# A nanobody against a Streptomyces DUF6262 family protein

Target, a DUF6262 family protein from Streptomyces: MSTRAGRRGPGGSGSDPARNRHEYTRAKAIQALHEIDAAGMAVTFDAVARAADVSRSWLYTQPDLRAEIERLQAEQQRASADPVPALQQAL

Starting nanobody, numbered sequentially rather than by an antibody scheme: EVQLVESGGGLVQPGGSLRLSCAASGRISSTGAMGWYRQAPGKGRELVAGIGLLFGITGYADSVKGRFTISRDNAKNTLYLQMNSLRPEDTAVYYCAFKDNVLSGSFREDFEYWGQGTLVTVSS

Here is the predicted structure of the unmutated complex.
Amino acid sequence: MSTRAGRRGPGGSGSDPARNRHEYTRAKAIQALHEIDAAGMAVTFDAVARAADVSRSWLYTQPDLRAEIERLQAEQQRASADPVPALQQAL
Amino acid sequence: EVQLVESGGGLVQPGGSLRLSCAASGRISSTGAMGWYRQAPGKGRELVAGIGLLFGITGYADSVKGRFTISRDNAKNTLYLQMNSLRPEDTAVYYCAFKDNVLSGSFREDFEYWGQGTLVTVSS
Repeated sequence: MSTRAGRRGPGGSGSDPARNRHEYTRAKAIQALHEIDAAGMAVTFDAVARAADVSRSWLYTQPDLRAEIERLQAEQQRASADPVPALQQAL
Repeated sequence: EVQLVESGGGLVQPGGSLRLSCAASGRISSTGAMGWYRQAPGKGRELVAGIGLLFGITGYADSVKGRFTISRDNAKNTLYLQMNSLRPEDTAVYYCAFKDNVLSGSFREDFEYWGQGTLVTVSS
């Protein structure tokens, strides 16, 4: 297990690992959210939490992610409630 | 430039199975998504199944859950739809679609690239 510690490590010690983990977790959640939407799954806080391996509570602490989840939910609801405009996109 | 070519459609009896293939050429970004849409005669085009290319998140229309499986062979740049337990209401032209970047405003239903379609007819 310690063999990975001998690999070249850019930045060395002293970087901000907590900020790096936070930014990675946010990027993962953003991508997962949009993959859920593109795959045709219902966008829900639970689905995003499971796909991104984060808690619902964590998602609620992220105002931009929360807003994006809610925006996509509303768009999915509008698309399913008004199929005539969607039909205009045939080819 | 991305090109998508579907194959595997045909006539099948109810309860039968088909596997659709979509050969993709060109640059297929891992930040995108692929999917299968279908359009039955006189109806709108609907998403049947989708797959995100980075995390592999899959989704299915309620009408096909448990019967259809979307999968991808990354080495061949090929998307598949395994369709089991087919019903007459599955009759449609099936289209492969690709979205280059899922972050680019998916609320518009804008998959950017489309194949020409392959016909599936389920009839006794």

All structures and outcomes here were computed, and none was measured.

## Trial 1: A33N + F107L

A33N + F107L was predicted to leave binding about the same, and the starting sequence remained the working design. In CDR1, Asn33 only grazed the target, as alanine had. In CDR3, Phe107 had rested on the target's Glu75, whereas Leu107 lay against Ile30 and Glu68 in a shifted pose. The binder gained backbone hydrogen bonds to the target's Gln31 and Glu35 but lost packing through its own Ile57 and Val102, and these changes may have cancelled.

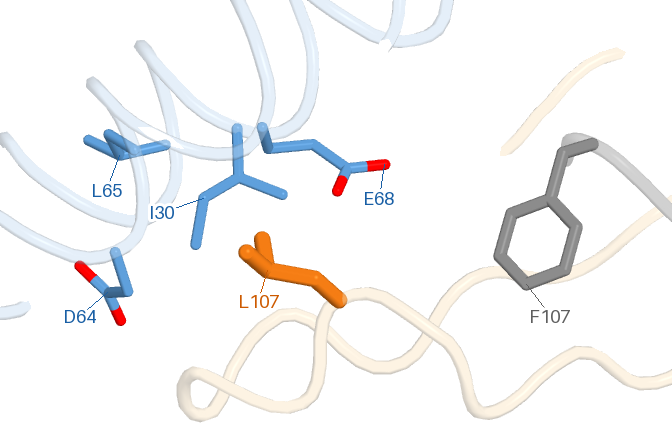
F107L, with the old binder laid onto the new pose, showing the old side chain in gray, the new in orange and target Ile30, Asp64, Leu65 and Glu68 in blue. Only one of the repeated predictions is pictured each time, with dashes for its possible hydrogen bonds; some don't hold up in repeat predictions, and the text doesn't count them.

## Trial 2: L54H + I57Y + E109Y

Against the working design, L54H + I57Y + E109Y was predicted to bind worse and was dropped. In CDR2, Leu54 had packed against the target's Gln31, and Ile57 against Ala32, Glu35, Ile36 and Ala51. Glu109 in CDR3 had hardly reached the target. No reliable pose emerged, but larger, more polar rings may have been poor substitutes for those aliphatic CDR2 side chains.

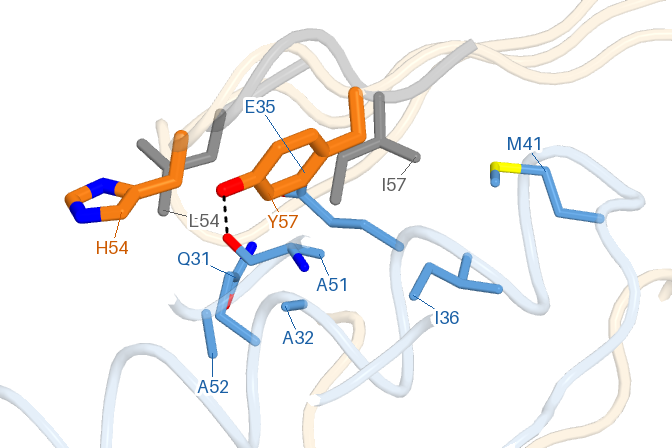
I57Y and L54H beside target Gln31, Ala32, Glu35, Ile36 and Ala51.

## Trial 3: A33M + F107H

The A33M + F107H variant was expected to bind less tightly and was set aside. It lengthened the binder's Ala33, which had just brushed the target's Ala38, and put a more polar ring where Phe107 had met the target's Glu75. The complex could not be modelled with confidence, so neither mutation could be singled out.

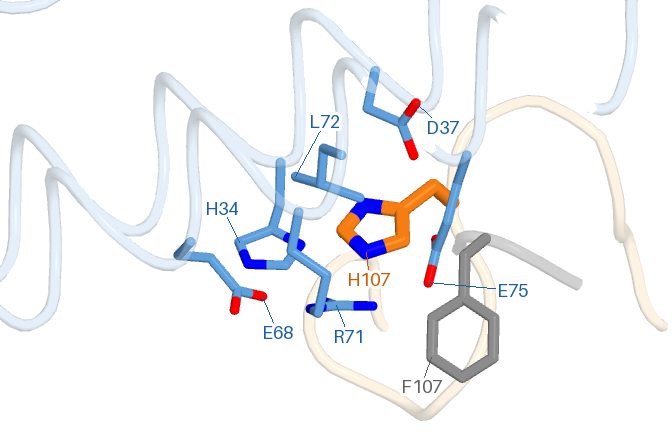
F107H, laid onto the earlier pose, near target Glu68, Arg71, Leu72 and Glu75.

## Trial 4: I57W + G59M + S106Y

I57W + G59M + S106Y sharply weakened predicted binding and was not kept. The binder's Ile57 had been well seated around the target's Ile36, while Gly59 in CDR2 and Ser106 in CDR3 had made only glancing contact. Every replacement added bulk, so crowding was plausible, though there was no trustworthy pose to confirm it.

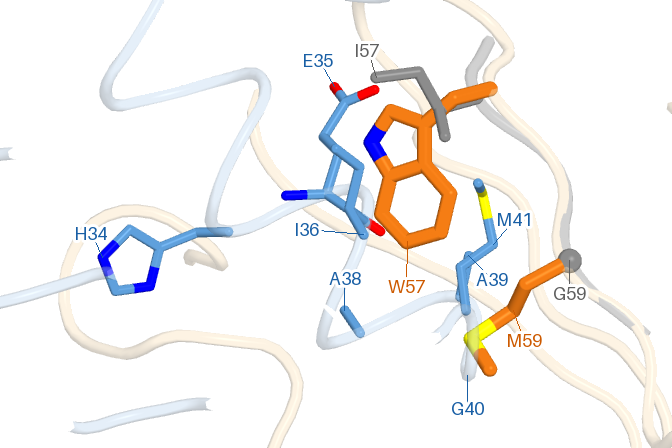
I57W and G59M, laid onto the earlier pose, by target Glu35, Ile36, Ala39 and Met41.

## Trial 5: A33V + E109P

Compared with the working design, A33V + E109P was predicted to bind better, and it took over. Where the binder's Ala33 had skimmed the target's Ala38, valine packed against His34, Glu35 and Ala38. Pro109 made no lasting contact, but it removed a charge and may have stiffened CDR3.

The pose also moved. The binder's Gly32 and Leu53 gained backbone hydrogen bonds to the target's Gln31 and Glu35, respectively. Its Ile57 traded the target's Ala32 and Ala51 for Met41, and its Val102 left His34. The credit could not be divided between the mutations.

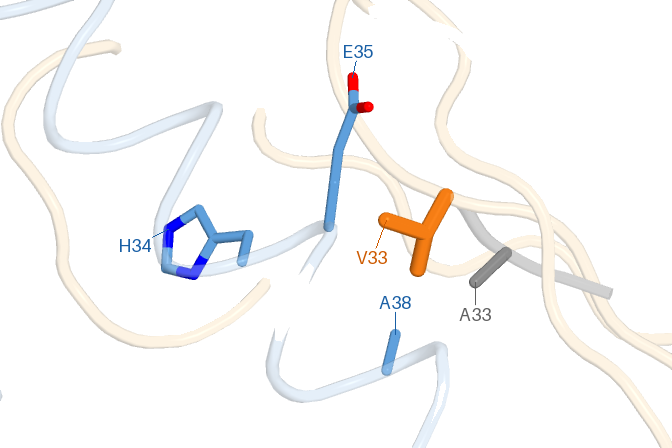
A33V beside target His34, Glu35 and Ala38.

## Trial 6: F55R + G105L

The F55R + G105L variant was expected to bind far less tightly and was discarded. Phe55 in CDR2 had lain across the target's Lys28, Gln31, Ala32 and Glu35, with a backbone hydrogen bond to Glu35. Gly105 in CDR3 had only brushed the target's Ile30. No dependable pose resulted. Arginine may have lost the ring's nonpolar fit while bringing positive charge near Lys28, and leucine may have restricted CDR3.

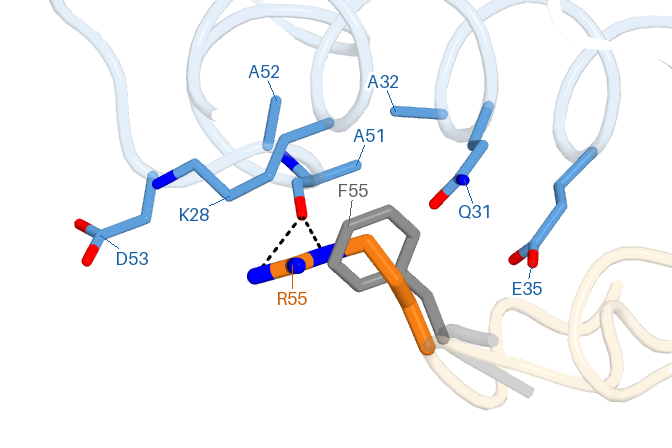
F55R beside target Lys28, Gln31, Ala32 and Glu35.

## Trial 7: V33A + L103F + F111Y

V33A + L103F + F111Y strengthened predicted binding and became the working design. In CDR3, Leu103 had by then had no steady contact, whereas Phe103 reached the target's Ile30, Asp64, Leu65 and Glu68. A broad ring suits such a patch of aliphatic side chains edged by acids, making it the likeliest contributor, although it was not tested alone.

The binder's Thr31 also gained packing against the target's Gln31, while Tyr111, like the phenylalanine before it, held no contact. Restoring the binder's Ala33 gave up the valine's packing, which was evidently dispensable here.

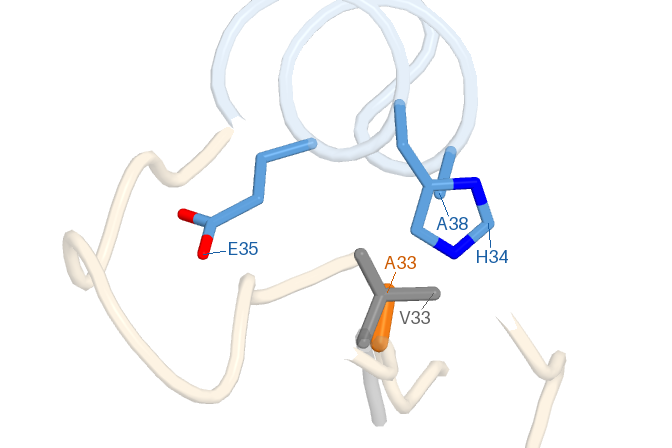
V33A beside target His34, Glu35 and Ala38.

## Trial 8: F107R + D110V

Relative to the working design, F107R + D110V was predicted to bind worse and was dropped. Neither CDR3 position touched the target steadily before or after. Elsewhere, the binder's Lys99 gained packing against the target's His34 and a salt bridge to Asp37, while framework Leu47 lost the target's Ala39 and Ile57 lost Met41. The effect seemed indirect, perhaps through a change in loop shape.

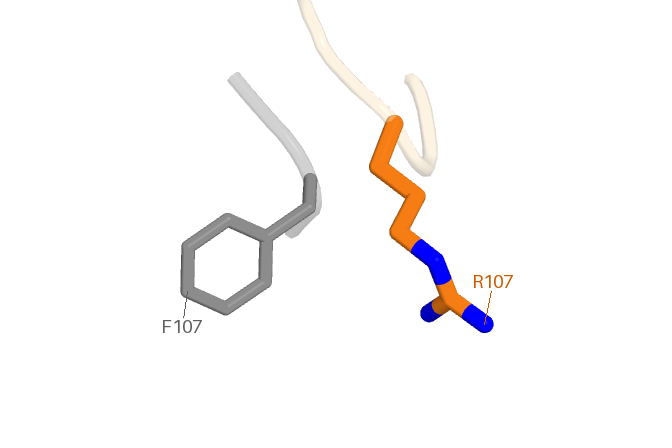
F107R, with no target residue close enough to be drawn.

## Trial 9: F55N + I57L

The F55N + I57L variant was expected to bind much less tightly and was rejected. The binder's Phe55 and Ile57 had together covered the target from Lys28 to Met41, each with a backbone hydrogen bond to Glu35. The model could not place the variant reliably. Asparagine removed a large nonpolar face and leucine moved a branch point, and either could have unsettled CDR2.

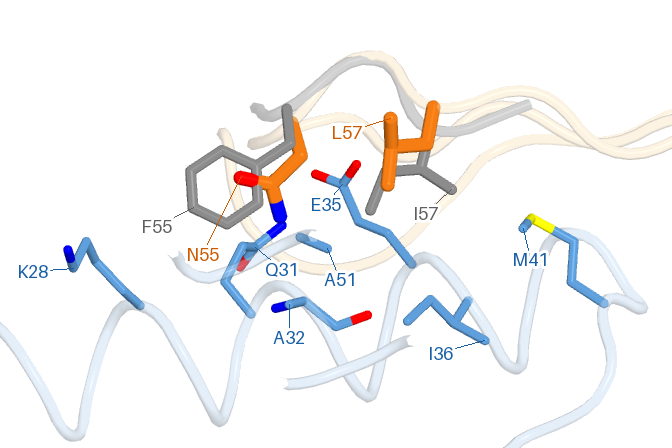
F55N and I57L, laid onto the earlier pose, near target Lys28, Gln31, Glu35, Ile36 and Met41.

## Trial 10: G59Y + K99R

G59Y + K99R greatly weakened predicted binding and was left behind. The binder's Gly59 had grazed the target's Ala39 and Met41, and Lys99 had made a backbone hydrogen bond to His34. The resulting pose was too uncertain to interpret. Arginine kept the charge, so suspicion fell more on tyrosine, which, like methionine earlier, may have lacked room at position 59.

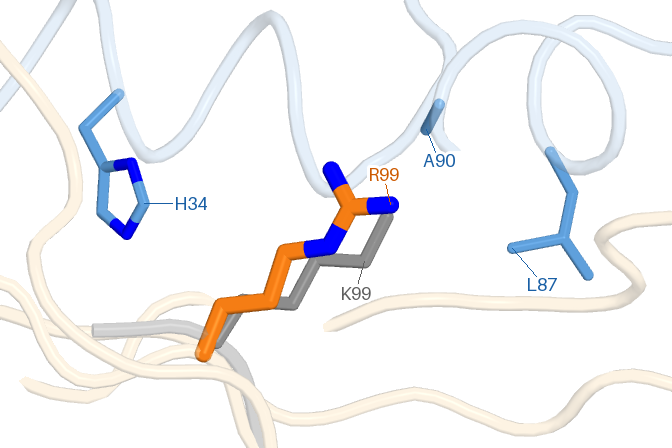
K99R, laid onto the earlier pose, near target His34, Leu87 and Ala90.

## Trial 11: G32A + G52S + L54M

Against the working design, G32A + G52S + L54M was predicted to bind far worse and was not retained. The binder's Gly32 and Gly52 had both lightly touched the target's Glu35, and Leu54 had packed against Gln31 with a backbone hydrogen bond to Glu35. No convincing pose was found. Glycine permits close approach and unusual backbone angles, so even small replacements could have been costly.

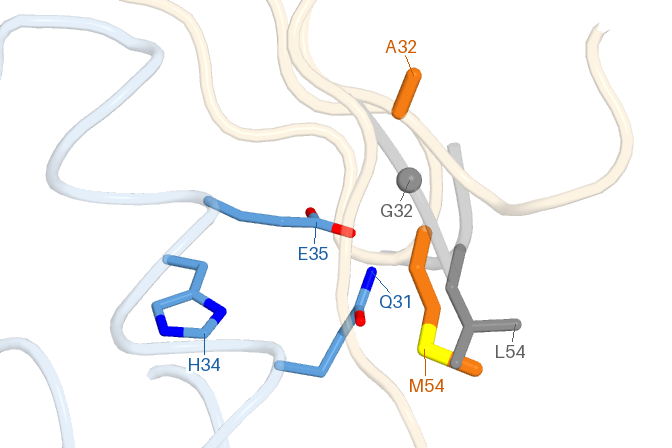
L54M and G32A beside target Gln31, His34 and Glu35.

## Trial 12: G50Y + F103Y

The G50Y + F103Y variant was expected to bind far more weakly and was discarded. Gly50 in CDR2 had sat near the target's Ala38 and Ala39, probably with little space for a ring. The other mutation added a hydroxyl to the binder's Phe103, which had nestled by the target's Ile30 and Leu65. Lacking a credible pose, the trial could not separate crowding from unwanted polarity.

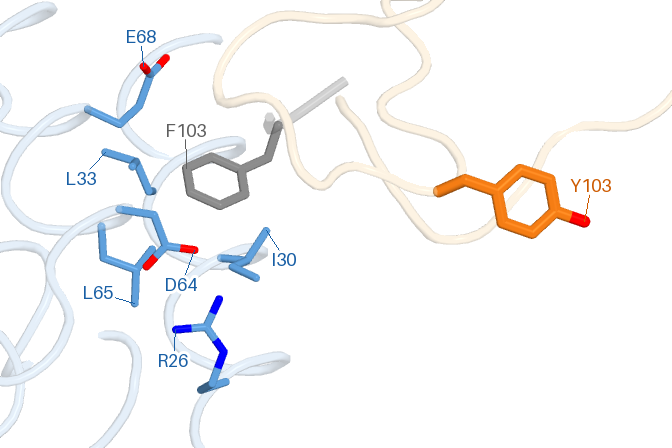
F103Y, laid onto the earlier pose, near target Ile30, Asp64, Leu65 and Glu68.

## Trial 13: L53V + T58D

L53V + T58D roughly preserved predicted binding, and the working design stayed unchanged. In CDR2, Val53 made a backbone hydrogen bond to the target's Glu35, which leucine had only grazed in the working design. Asp58 remained as marginal to the target's Ala39 and Met41 as threonine had been. Among other small adjustments, the binder's Ser30 gained a backbone hydrogen bond to the target's Gln31 as Thr31 lost its packing there. Neither mutated side chain seemed to contribute much directly.

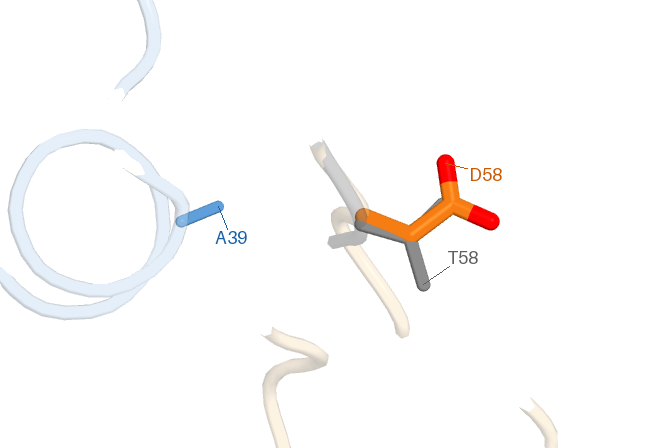
T58D beside target Ala39.

## Trial 14: V102P + D110V

Compared with the working design, V102P + D110V was predicted to bind better and was carried forward. The binder's Asp110 had made no steady contact, whereas Val110 packed against the target's His34. Position 102 stayed clear of the target, but proline may have shaped CDR3.

The binder's Phe107 gained the target's Leu33, Arg108 formed a salt bridge with Glu68, and Ser30 replaced Thr31's packing at Gln31 with a backbone hydrogen bond. D110V had made no contact when paired with F107R, so any benefit apparently depended on the surrounding loop.

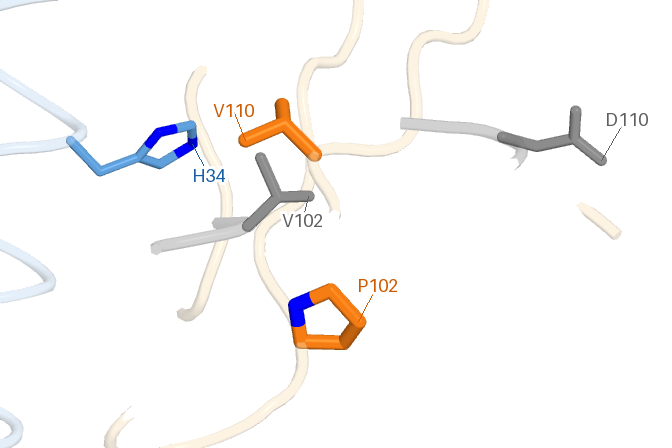
D110V and V102P, with the old binder laid onto the new pose, and target His34.

## Trial 15: G52R + D100V

The G52R + D100V variant was expected to bind much less tightly and was dropped. The binder's Gly52 had skimmed the target's Glu35, and Asp100 in CDR3 had skimmed His34. Arginine near a glutamate might look attractive, but no reliable pose formed. Together with the earlier serine variant, this suggested that position 52 had little tolerance for a side chain, though neither was tested alone.

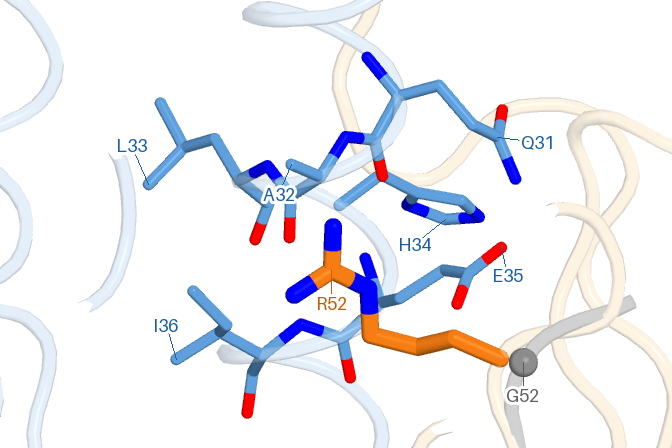
G52R, laid onto the earlier pose, near target Gln31, His34 and Glu35.

## Trial 16: A33V + F55L

A33V + F55L weakened predicted binding and was not adopted. The binder's Val33 again packed against the target's His34, Glu35 and Ala38. Leu55 kept most of the phenylalanine's contacts but no longer reached the target's Lys28. The binder's Ser30, Leu53 and Lys99 lost backbone hydrogen bonds, while Thr31 gained one. Since A33V had earlier accompanied an improvement, the smaller side chain at 55 was the likelier cause.

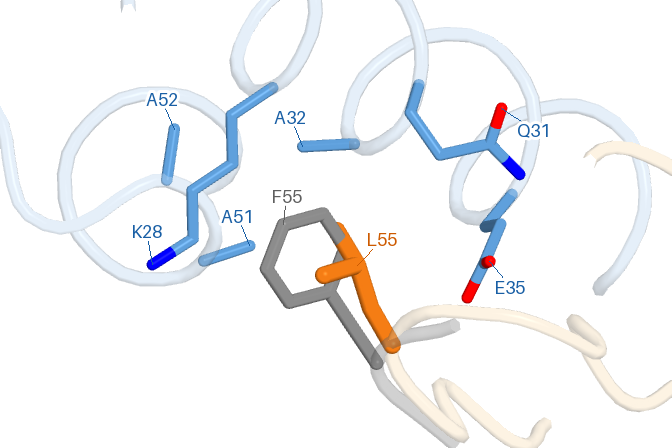
F55L beside target Lys28, Gln31, Ala32 and Glu35.

## Trial 17: I57F + F107P

Relative to the working design, I57F + F107P was predicted to bind far worse and was rejected. The binder's Phe57 kept isoleucine's packing partners but lost the backbone hydrogen bond to the target's Glu35. Pro107 still met the target's Asp64, Leu65 and Glu68, but lacked phenylalanine's reach to Ile30 and Leu33. The binder's Leu47 and Val110 also lost their packing. New CDR3 contacts with the target's Arg26, His34 and Glu68 apparently did not compensate.

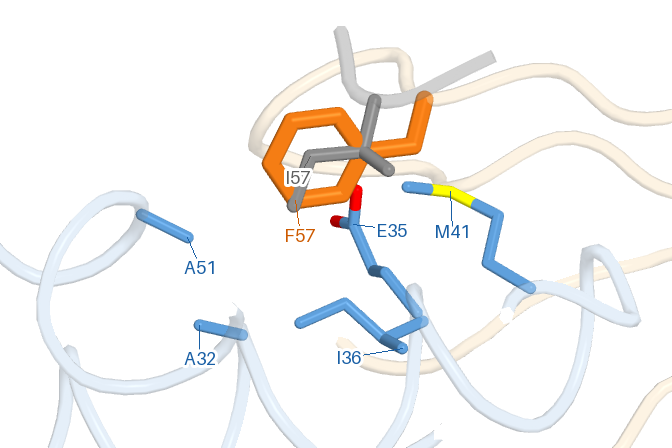
I57F beside target Ala32, Glu35, Ile36, Met41 and Ala51.

## Trial 18: T31F + R108I

The T31F + R108I variant was expected to bind less tightly and was set aside. In CDR1, Phe31 packed against the target's Ala27 and Gln31, where threonine had made little contact. Ile108 held no contact, forfeiting arginine's salt bridge to the target's Glu68 while also removing a like charge near Arg71. The binder's Ser30, Lys99 and Asn101 lost contacts too, and these losses probably outweighed the new packing.

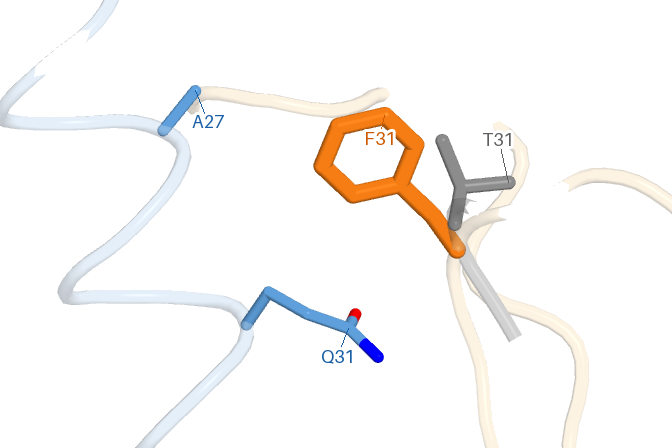
T31F beside target Ala27 and Gln31.

## The final design

The best design came from trial 14 and was predicted to bind far better than the start, with a confidently modelled interface. It carried V102P + L103F + E109P + D110V + F111Y, all in CDR3.

Final sequence: EVQLVESGGGLVQPGGSLRLSCAASGRISSTGAMGWYRQAPGKGRELVAGIGLLFGITGYADSVKGRFTISRDNAKNTLYLQMNSLRPEDTAVYYCAFKDNPFSGSFRPVYEYWGQGTLVTVSS

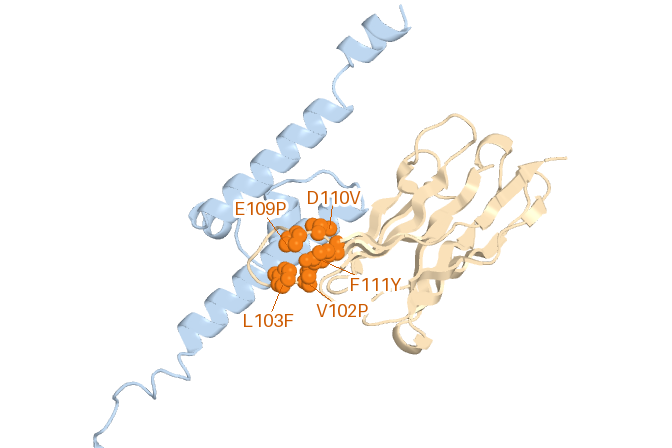
The final complex, with the target pale blue, the binder pale orange and the side chains that differ from the start as orange spheres.

## What this target wants from a binder

The predictions favored a close grip on the target helix bearing Gln31, His34 and Glu35. The binder's residues 53 to 57 made backbone hydrogen bonds to Glu35, with Leu54 against Gln31, aromatic Phe55 reaching Lys28, and branched Ile57 against Ile36, Met41 and Ala51. The binder's Ser30 and Gly32 added backbone hydrogen bonds to Gln31, and framework Leu47 covered Ala39.

In CDR3, the models favored a phenylalanine on the target's patch around Ile30 and Leu65. Phe103 filled that role for a time, and Phe107 held it in the end. They also favored the binder's positively charged Arg108 beside Glu68, with Lys99, Asn101 and a small hydrophobic Val110 around His34. Prolines at 102 and 109 accompanied predicted gains, possibly by shaping the loop.

The predictions argued against replacing the binder's Phe55 or Ile57, putting a polar residue or proline at 107, or filling in the glycines at 32, 50, 52, 59 and 105. Because mutations always came in groups, these preferences remained inferences.